# A minibinder along the edge of an ACT domain-containing protein

The starting design was a 66-residue minibinder that lay against a strand and a helix of its target, an ACT domain-containing protein from an Acidobacteriota bacterium.

Target sequence: MPIRLYMPETRYAVASVPLEFYAEVAIRLQAIEGFVSMTRDKEEVTVILAEEDWNSISDAFPGSEAQTHRRMIRFDTVLDFSVVGFISEISRALADADISILSISTYKTDAVLVHESRFDDAVNAVKRALITLNFTHLAQH

Starting binder sequence: SDPNVEDYTAHFTDEDGNEYVVDARFDTRRREIVEARVREARFYERPPDEPPNNYWEIEITRRPRQ

Modelled complex:
């Protein structure tokens, strides 16, 4: 069974939007066709989306802050997520390389965001970790 | 003859669409590759209009012990 990484060319933004704008942010996000993640808690609304999409709406939300120039590494198989310690091994490899990440999980996938300046190093660290984990899993079964 | 070293074949495709077959020996105790040899490589010439595929893929299978 293959392991697949998806690494789009897209740059991503991670934005913090004041809670008072929650309803308007939600409406504007409906028009965006690409990847969108929105999380609301008692402190803020966090939005993750393509940088170009953020730039198209950000003027409506004074007081927002954003980190930009992020690249995504997505783990494109559900079966890898049933392996105990999968995301832990990936996160440790990136931490050992001194690469800061933001983890994103959906029901079917996990991904990490890294700064574009660290993307090539991050991809190499992830590939090495996946290869080792794959060999280790096969040796046990 | 090392009981912790096992033989594997890896088929992988890089982000440019190049395909590789690699024979590898893996030390299960040390969790490291102790030998790897590219058996086959096929290079892909991307047409000018074709976008990057943005995928890296690997499939590893165990070879039977002898």
């Amino acid at each position: 069974m293959p392991i697949r990484l998806y690494m789009p060319e897209t740059r991503y933004a991670v934005a913090s939007v004041p809670l008072e704008f929650y309803a308007e942010v939600a409406i504007r996000l409906q028009a965006i066709e690409g990847f969108v993640s929105m999380t609301r808690d008692k402190e803020e609304v966090t939005v993750i989306l393509a940088e170009e999409d953020w730039n198209s709406i950000s003027d409506a939300f004074p007081g927002s802050e954003a980190q930009t120039h992020r690249r995504m590494i997505r783990f494109d198989t559900v079966l890898d997520f049933s392996v105990v310690g999968f995301i832990s091994e990936i996160s440790r490899a990136l931490a050992d390389a001194d690469i800061s990440i933001l983890s994103i999980s959906t029901y079917k996938t996990d991904a990490v965001l890294v700064h574009e300046s660290r993307f090539d190093d991050a991809v190499n660290a992830v590939k090495r970790a996946l290869i080792t984990l794959n060999f280790t899993h096969l040796a046990q079964h | 003859s090392d009981p912790n070293v096992e033989d594997y074949t890896a088929h992988f495709t890089d982000e440019d669409g190049n395909e590789y077959v690699v024979d590898a020996r893996f030390d299960t105790r040390r969790r490291e590759i102790v030998e790897a040899r590219v058996r086959e490589a096929r290079f892909y010439e991307r047409p000018p209009d074709e976008p990057p595929n943005n995928y890296w893929e690997i499939e590893i299978t165990r070879r039977p012990r002898q």

The binder's fourth strand ran alongside the target's N-terminal strand, with backbone hydrogen bonds joining binder W56 to target L5 and binder I58 to target I3. Beside this seam, binder Y8, F26, I33 and I60 gathered around F135 on the target's C-terminal helix, while binder E15 reached from a loop to target K127.

All structures and binding effects here were predicted from modelled interfaces, and none was measured. Each trial edited the best design so far, called the parent, and was compared with it.

## The helix face and its surroundings

The first trial, Y8S, made the binder worse at holding the target, according to the prediction. Y8, on the first strand, had rested against target F135 and L138. Serine kept only the contact with F135, and a hydrogen bond from binder R31 to target T136 also disappeared. So small a side chain probably covered too little of this hydrophobic patch, and the edit was dropped.

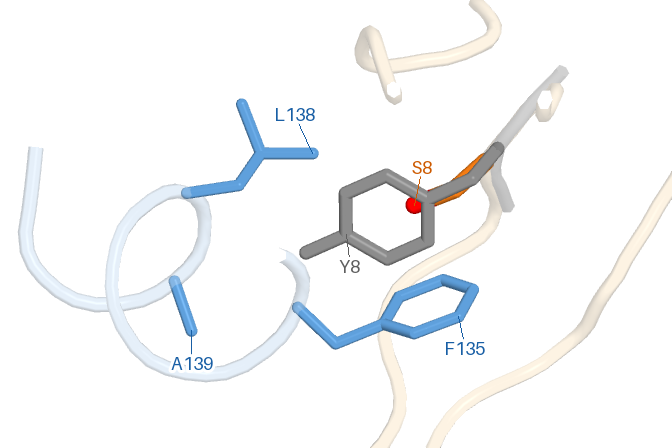
Y8S beside target F135, L138 and A139, with the old side chain in gray, the new one in orange and the target's residues in blue. In every panel, a dashed line is a polar contact in that particular model; the text counts only contacts that most of the models share.

The second trial paired R31P with E59D and seemed to leave predicted affinity intact. On the third strand, R31 had leaned on target T132 and hydrogen-bonded to T136, whereas proline only grazed them. On the fourth, the shorter aspartate stayed against target P2 but lost glutamate's contact with target M1, including a hydrogen bond to its backbone. These interactions appeared dispensable, but with no gain the parent stayed.

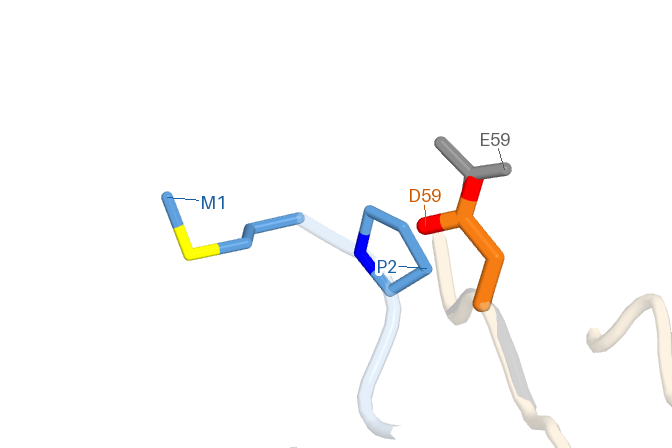
E59D next to target M1 and P2.

In the third trial, the binder carrying D49G showed no change in computed affinity relative to the parent. Neither residue made lasting contact with the target from this loop position, which fit the neutral result. Aspartate was retained.

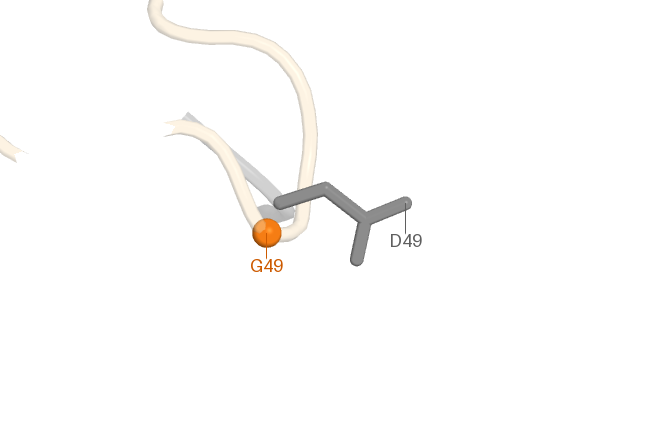
D49G, with no target residue close enough to be drawn.

The fourth trial combined I58V and I60F, and the variant was expected to bind less tightly than the parent. Valine preserved the backbone bond to target I3, but its packing shifted from target I131 to I3. Farther along the fourth strand, I60 had touched target N134, F135 and L138, while phenylalanine met I131 and F135. Binder R31 also lost its bond to target T136. Shrinking one side chain and enlarging its neighbor may have spoiled the fit against the helix, though neither edit could be blamed alone. Both were discarded.

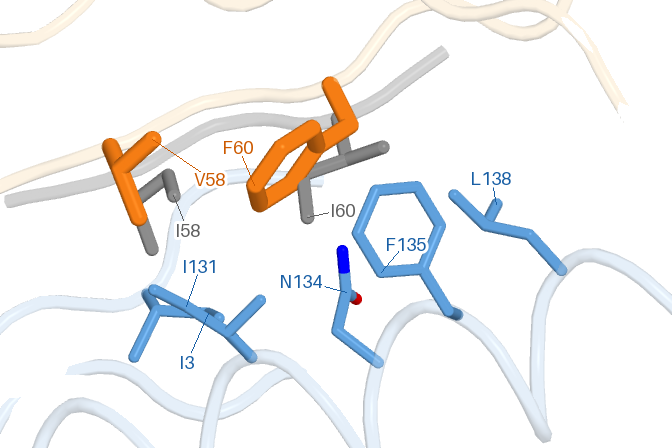
I58V and I60F among target I3, I131, N134, F135 and L138.

## Between the target's strand and helix

E15A, the fifth trial, seemed to diminish affinity in the model. The loop glutamate had lain against target M7 and formed a salt bridge with target K127. Alanine, short and uncharged, made no steady contact, and binder E59 also stopped packing against target M1. The glutamate's reach and negative charge probably both suited this spot, and it stayed.

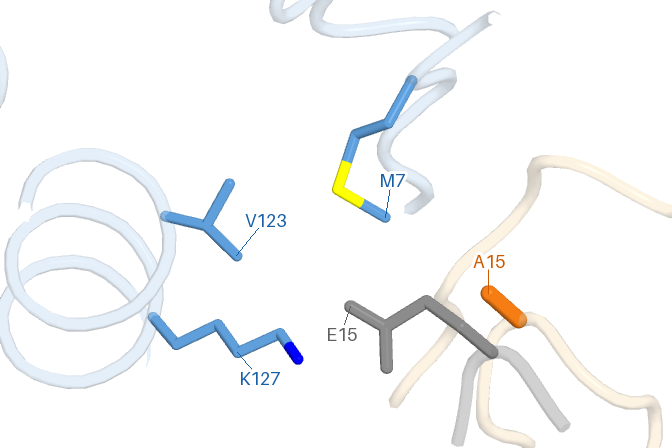
E15A near target M7, V123 and K127.

The sixth trial, I58M, was predicted to make the binder better at holding the target. Isoleucine's side chain had touched only target I131. Methionine kept that contact and the backbone bond to target I3, and also nestled against target I3, L130 and N134. Elsewhere, binder F12 came to rest on target I131, while binder R31 and E59 lost their packing against target T132 and M1, respectively.

Isoleucine branches close to the backbone, whereas methionine is longer, unbranched and flexible. That probably let it reach farther into the largely nonpolar space between the target's strand and helix. The I58M design became the parent.

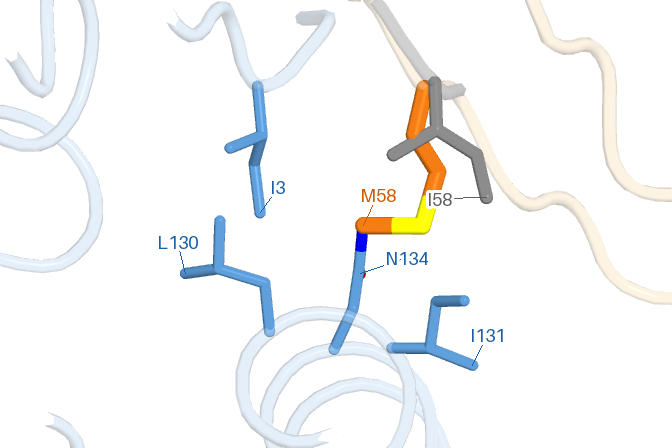
I58M with target I3, L130, I131 and N134.

In the seventh trial, the binder carrying A24L and E59R showed a loss of predicted affinity against this new parent. Position 24, on the second strand, touched target F135 before and after, and position 59 likewise stayed on target P2. Binder T28, however, left target A139. Leucine may have crowded the helix, or the charge reversal may have been unfavorable, but the contacts did not settle the cause. Neither edit was kept.

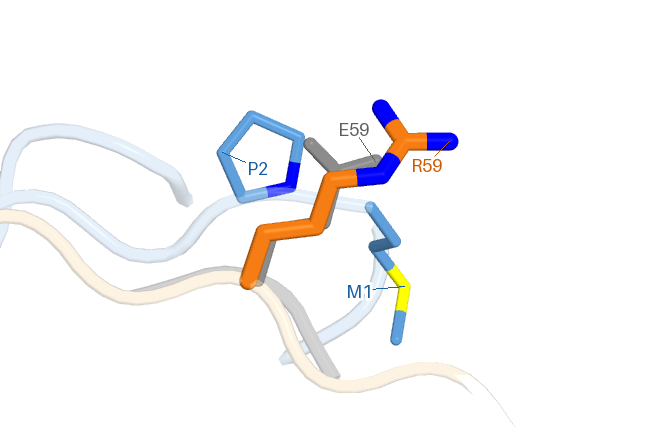
E59R beside target M1 and P2.

The F12W variant of the eighth trial was expected to bind less tightly than the parent. Phenylalanine on the first strand had met target I131, but tryptophan found no stable contact, and binder M58 lost its packing against target I3, L130 and N134. The larger ring apparently disturbed the methionine's fit while adding nothing of its own, so F12 remained.

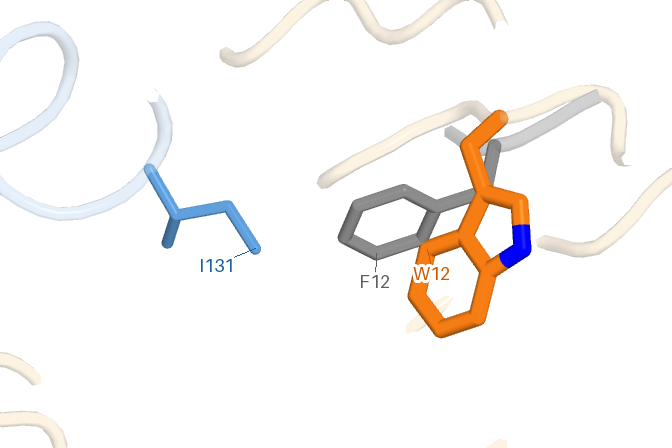
F12W and target I131.

## The loops and the strand pairing

According to the prediction, the ninth trial's P47R made the binder no better or worse at holding the target. Exchanging a rigid proline for a long, charged arginine was a substantial chemical change, but neither engaged the target steadily from this loop. The parent was unchanged.

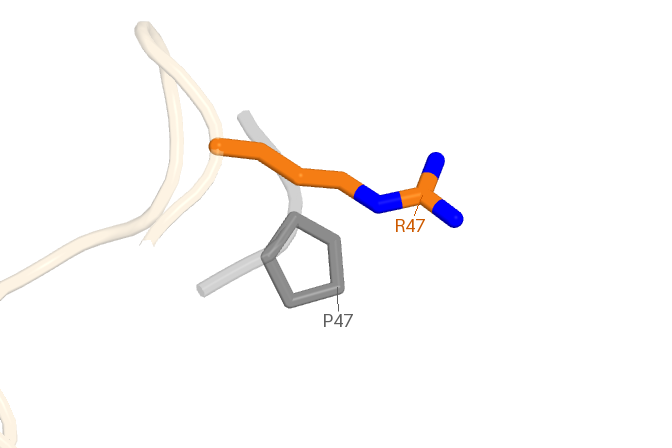
P47R, with no target residue near enough to appear.

The tenth trial brought T28A and N54P together and seemed to enhance modelled affinity. In one loop, T28 had sat against target A139, which alanine merely brushed. Just before the fourth strand, N54 had touched target Y6, M7 and P8. Proline kept the contact with Y6 and the backbone hydrogen bond to M7. Binder E59 regained its packing against target M1 and hydrogen-bonded to that residue's backbone.

Both edited residues touched less of the target than before, so their own contacts did not explain the gain. Proline restricts the backbone and may have steadied the entry into the paired strand, but neither edit was tried alone. Both were carried forward, joining I58M in the parent.

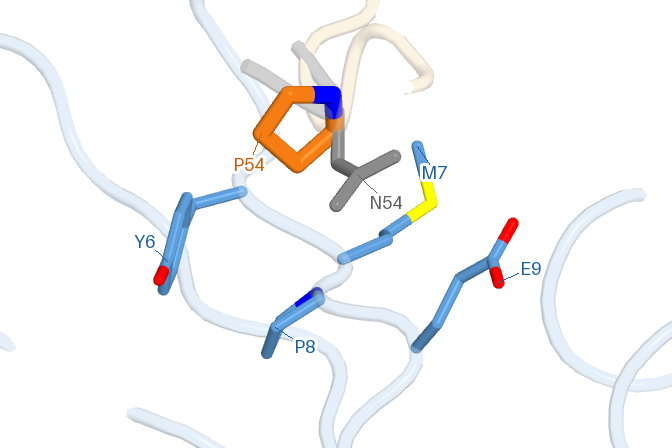
N54P alongside target Y6, M7, P8 and E9.

Compared with that parent, the eleventh trial's binder, carrying A24N and Y55F, showed a loss of computed affinity. Position 24 still touched target F135, and the ring at position 55 still lay against target R4 and Y6, although binder E59 lost its hydrogen bond to target M1. Placing a polar amide against a hydrophobic ring could have been costly, as could removing the tyrosine's hydroxyl. The trial did not separate these possibilities, and both edits were dropped.

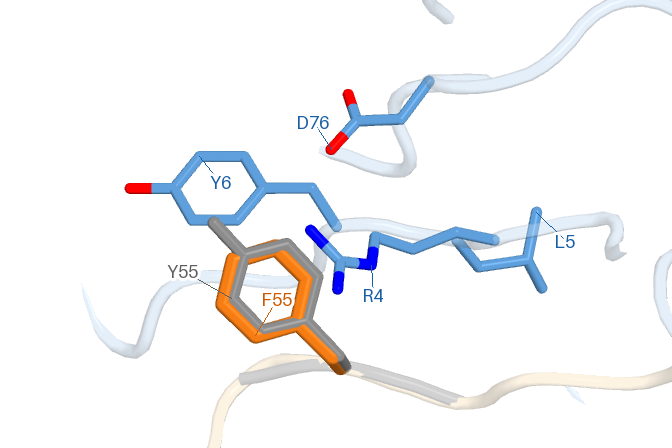
Y55F with target R4, L5, Y6 and D76.

The twelfth trial's variant, with A28S and E59L, was expected to bind about as well as the parent. Serine, like alanine, only skimmed target A139. Leucine stayed against target M1 and P2 but gave up the hydrogen bond to the M1 backbone. As with E59D earlier, that bond did not appear essential. The parent stayed as it was.

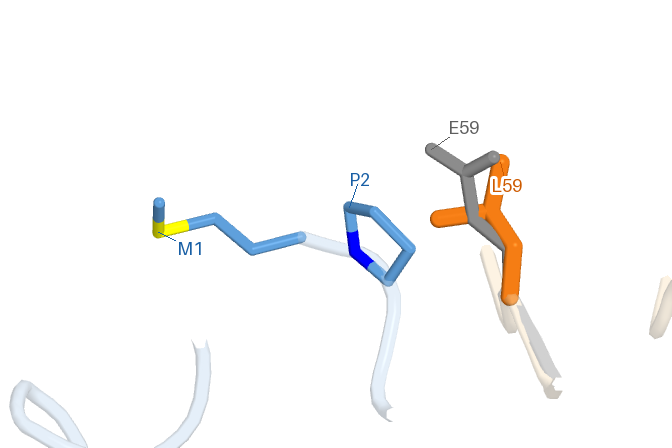
E59L against target M1 and P2.

## The helix contacts and the fourth strand

The thirteenth trial, Y8F, was predicted to make the binder worse at holding the target. Phenylalanine maintained tyrosine's contacts with target F135 and L138 and added A139, while binder E59 lost its packing against target M1. The local contacts offered no clear explanation. Since serine had also fared worse, this position may have needed the whole tyrosine, ring and hydroxyl together. Y8 was kept.

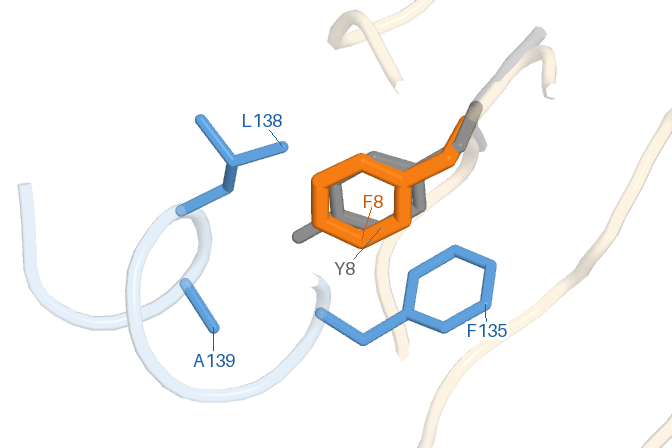
Y8F beside target F135, L138 and A139.

E57S, the fourteenth trial, seemed to leave predicted affinity intact. In the parent, this fourth-strand glutamate lay against target R4 and formed a salt bridge with it. Serine kept the contact without the charge pairing, and binder E59 let go of target M1. Salt bridges exposed to water often contribute little, which may have been the case here. The edit was not adopted.

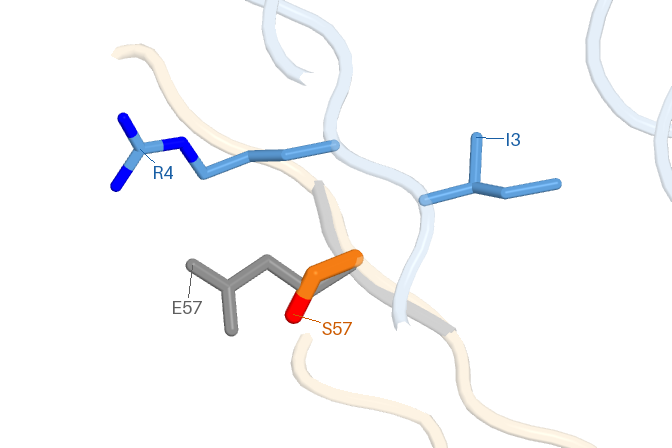
E57S next to target I3 and R4.

In the fifteenth trial, the binder carrying M58E showed a loss of modelled affinity relative to the parent. Glutamate kept the backbone bond to target I3 and still touched I3 and I131, but no longer reached target L130 or N134. Binder E57 lost its salt bridge to target R4, and binder E59 lost its hold on target M1. Although similar to methionine in length, glutamate carries a charge that was probably costly to bury here. Methionine stayed.

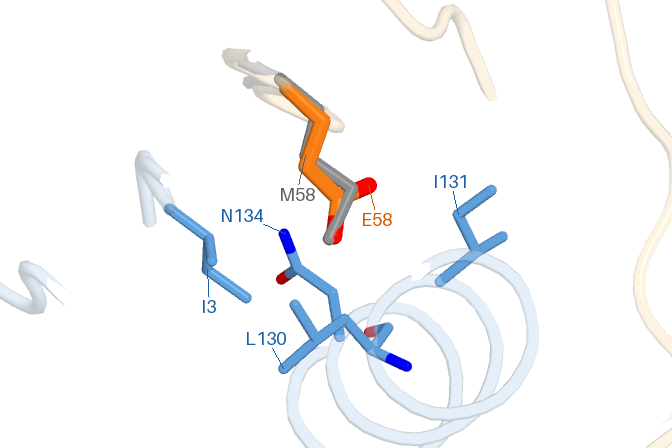
M58E among target I3, L130, I131 and N134.

The sixteenth trial combined M58R and R62I, and the variant was expected to bind far less tightly than the parent. M58 had spanned the target's strand and helix, and R62, farther along the fourth strand, had hydrogen-bonded to the backbone of target L138. The variant could not be placed reliably on the target, so its contacts were unknown. A bulky charge in a nonpolar site could have been responsible, as could isoleucine's inability to make that hydrogen bond. Neither edit was retained.

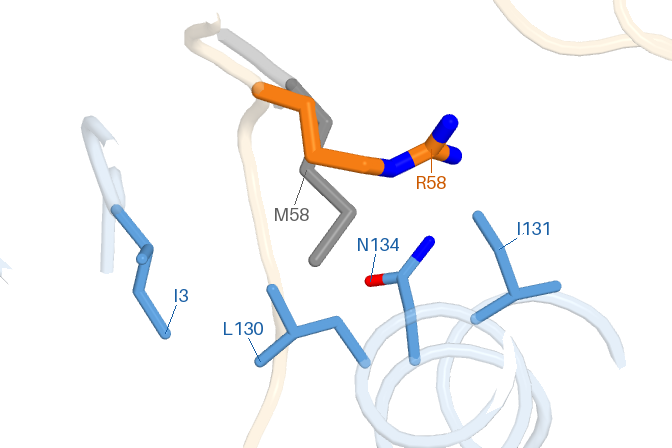
M58R shown with target I3, L130, I131 and N134.

According to the prediction, Y55D and R62V together made the binder far worse at holding the target in the seventeenth trial. No trustworthy bound arrangement emerged. Aspartate removed the ring that had lain against target R4 and Y6, and valine's side chain could not replace arginine's bond to target L138. Both large losses involved R62, which suggested that it mattered, but each included another edit that could have done the damage. The parent was kept.

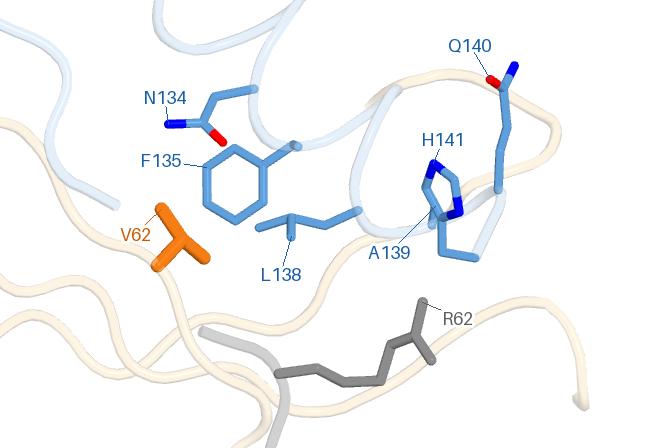
R62V, with the variant laid onto the parent's pose, near target N134, F135, L138, A139, Q140 and H141.

## What this target wants from a binder

The best design carried I58M, T28A and N54P. It was predicted to bind far better than the starting design, and its interface was modelled with confidence.

Final binder sequence: SDPNVEDYTAHFTDEDGNEYVVDARFDARRREIVEARVREARFYERPPDEPPNPYWEMEITRRPRQ

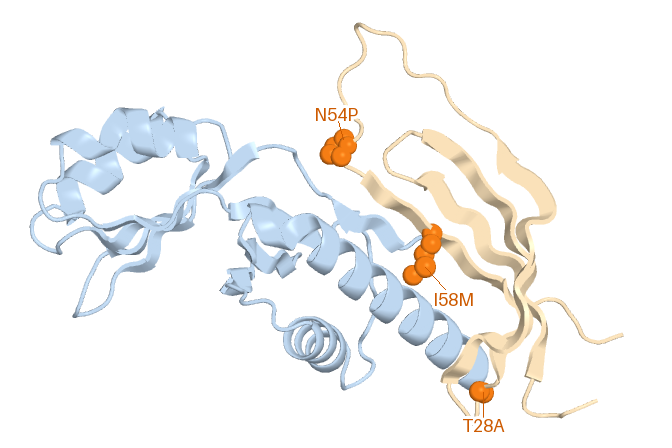
The whole final complex, with the target in pale blue, the binder in pale orange and the side chains changed by T28A, N54P and I58M as orange spheres.

The predictions favored a binder that paired its backbone with target I3, L5 and M7, through positions 58, 56 and 54, while covering the neighboring helix with well-fitted side chains. The clearest preference was for a long, flexible, nonpolar methionine at 58. Single edits also supported tyrosine at 8 against target F135 and L138, phenylalanine at 12 against target I131, and glutamate at 15 opposite target K127. Alanine at 28 and proline at 54 were favored as a pair. Support for keeping binder A24, Y55, I60 and R62 came only from paired edits, and binder F26, I33 and W56 sat in the interface but were never varied.

The predictions tolerated the edits at binder loop positions 47 and 49, and the loss of polar interactions at 31, 57 and 59. They argued against a charge at 58, a larger ring at 12, and trimming Y8 or E15. Less certainly, they discouraged enlarging A24 or I60, replacing Y55, and exchanging R62 for a hydrophobic residue.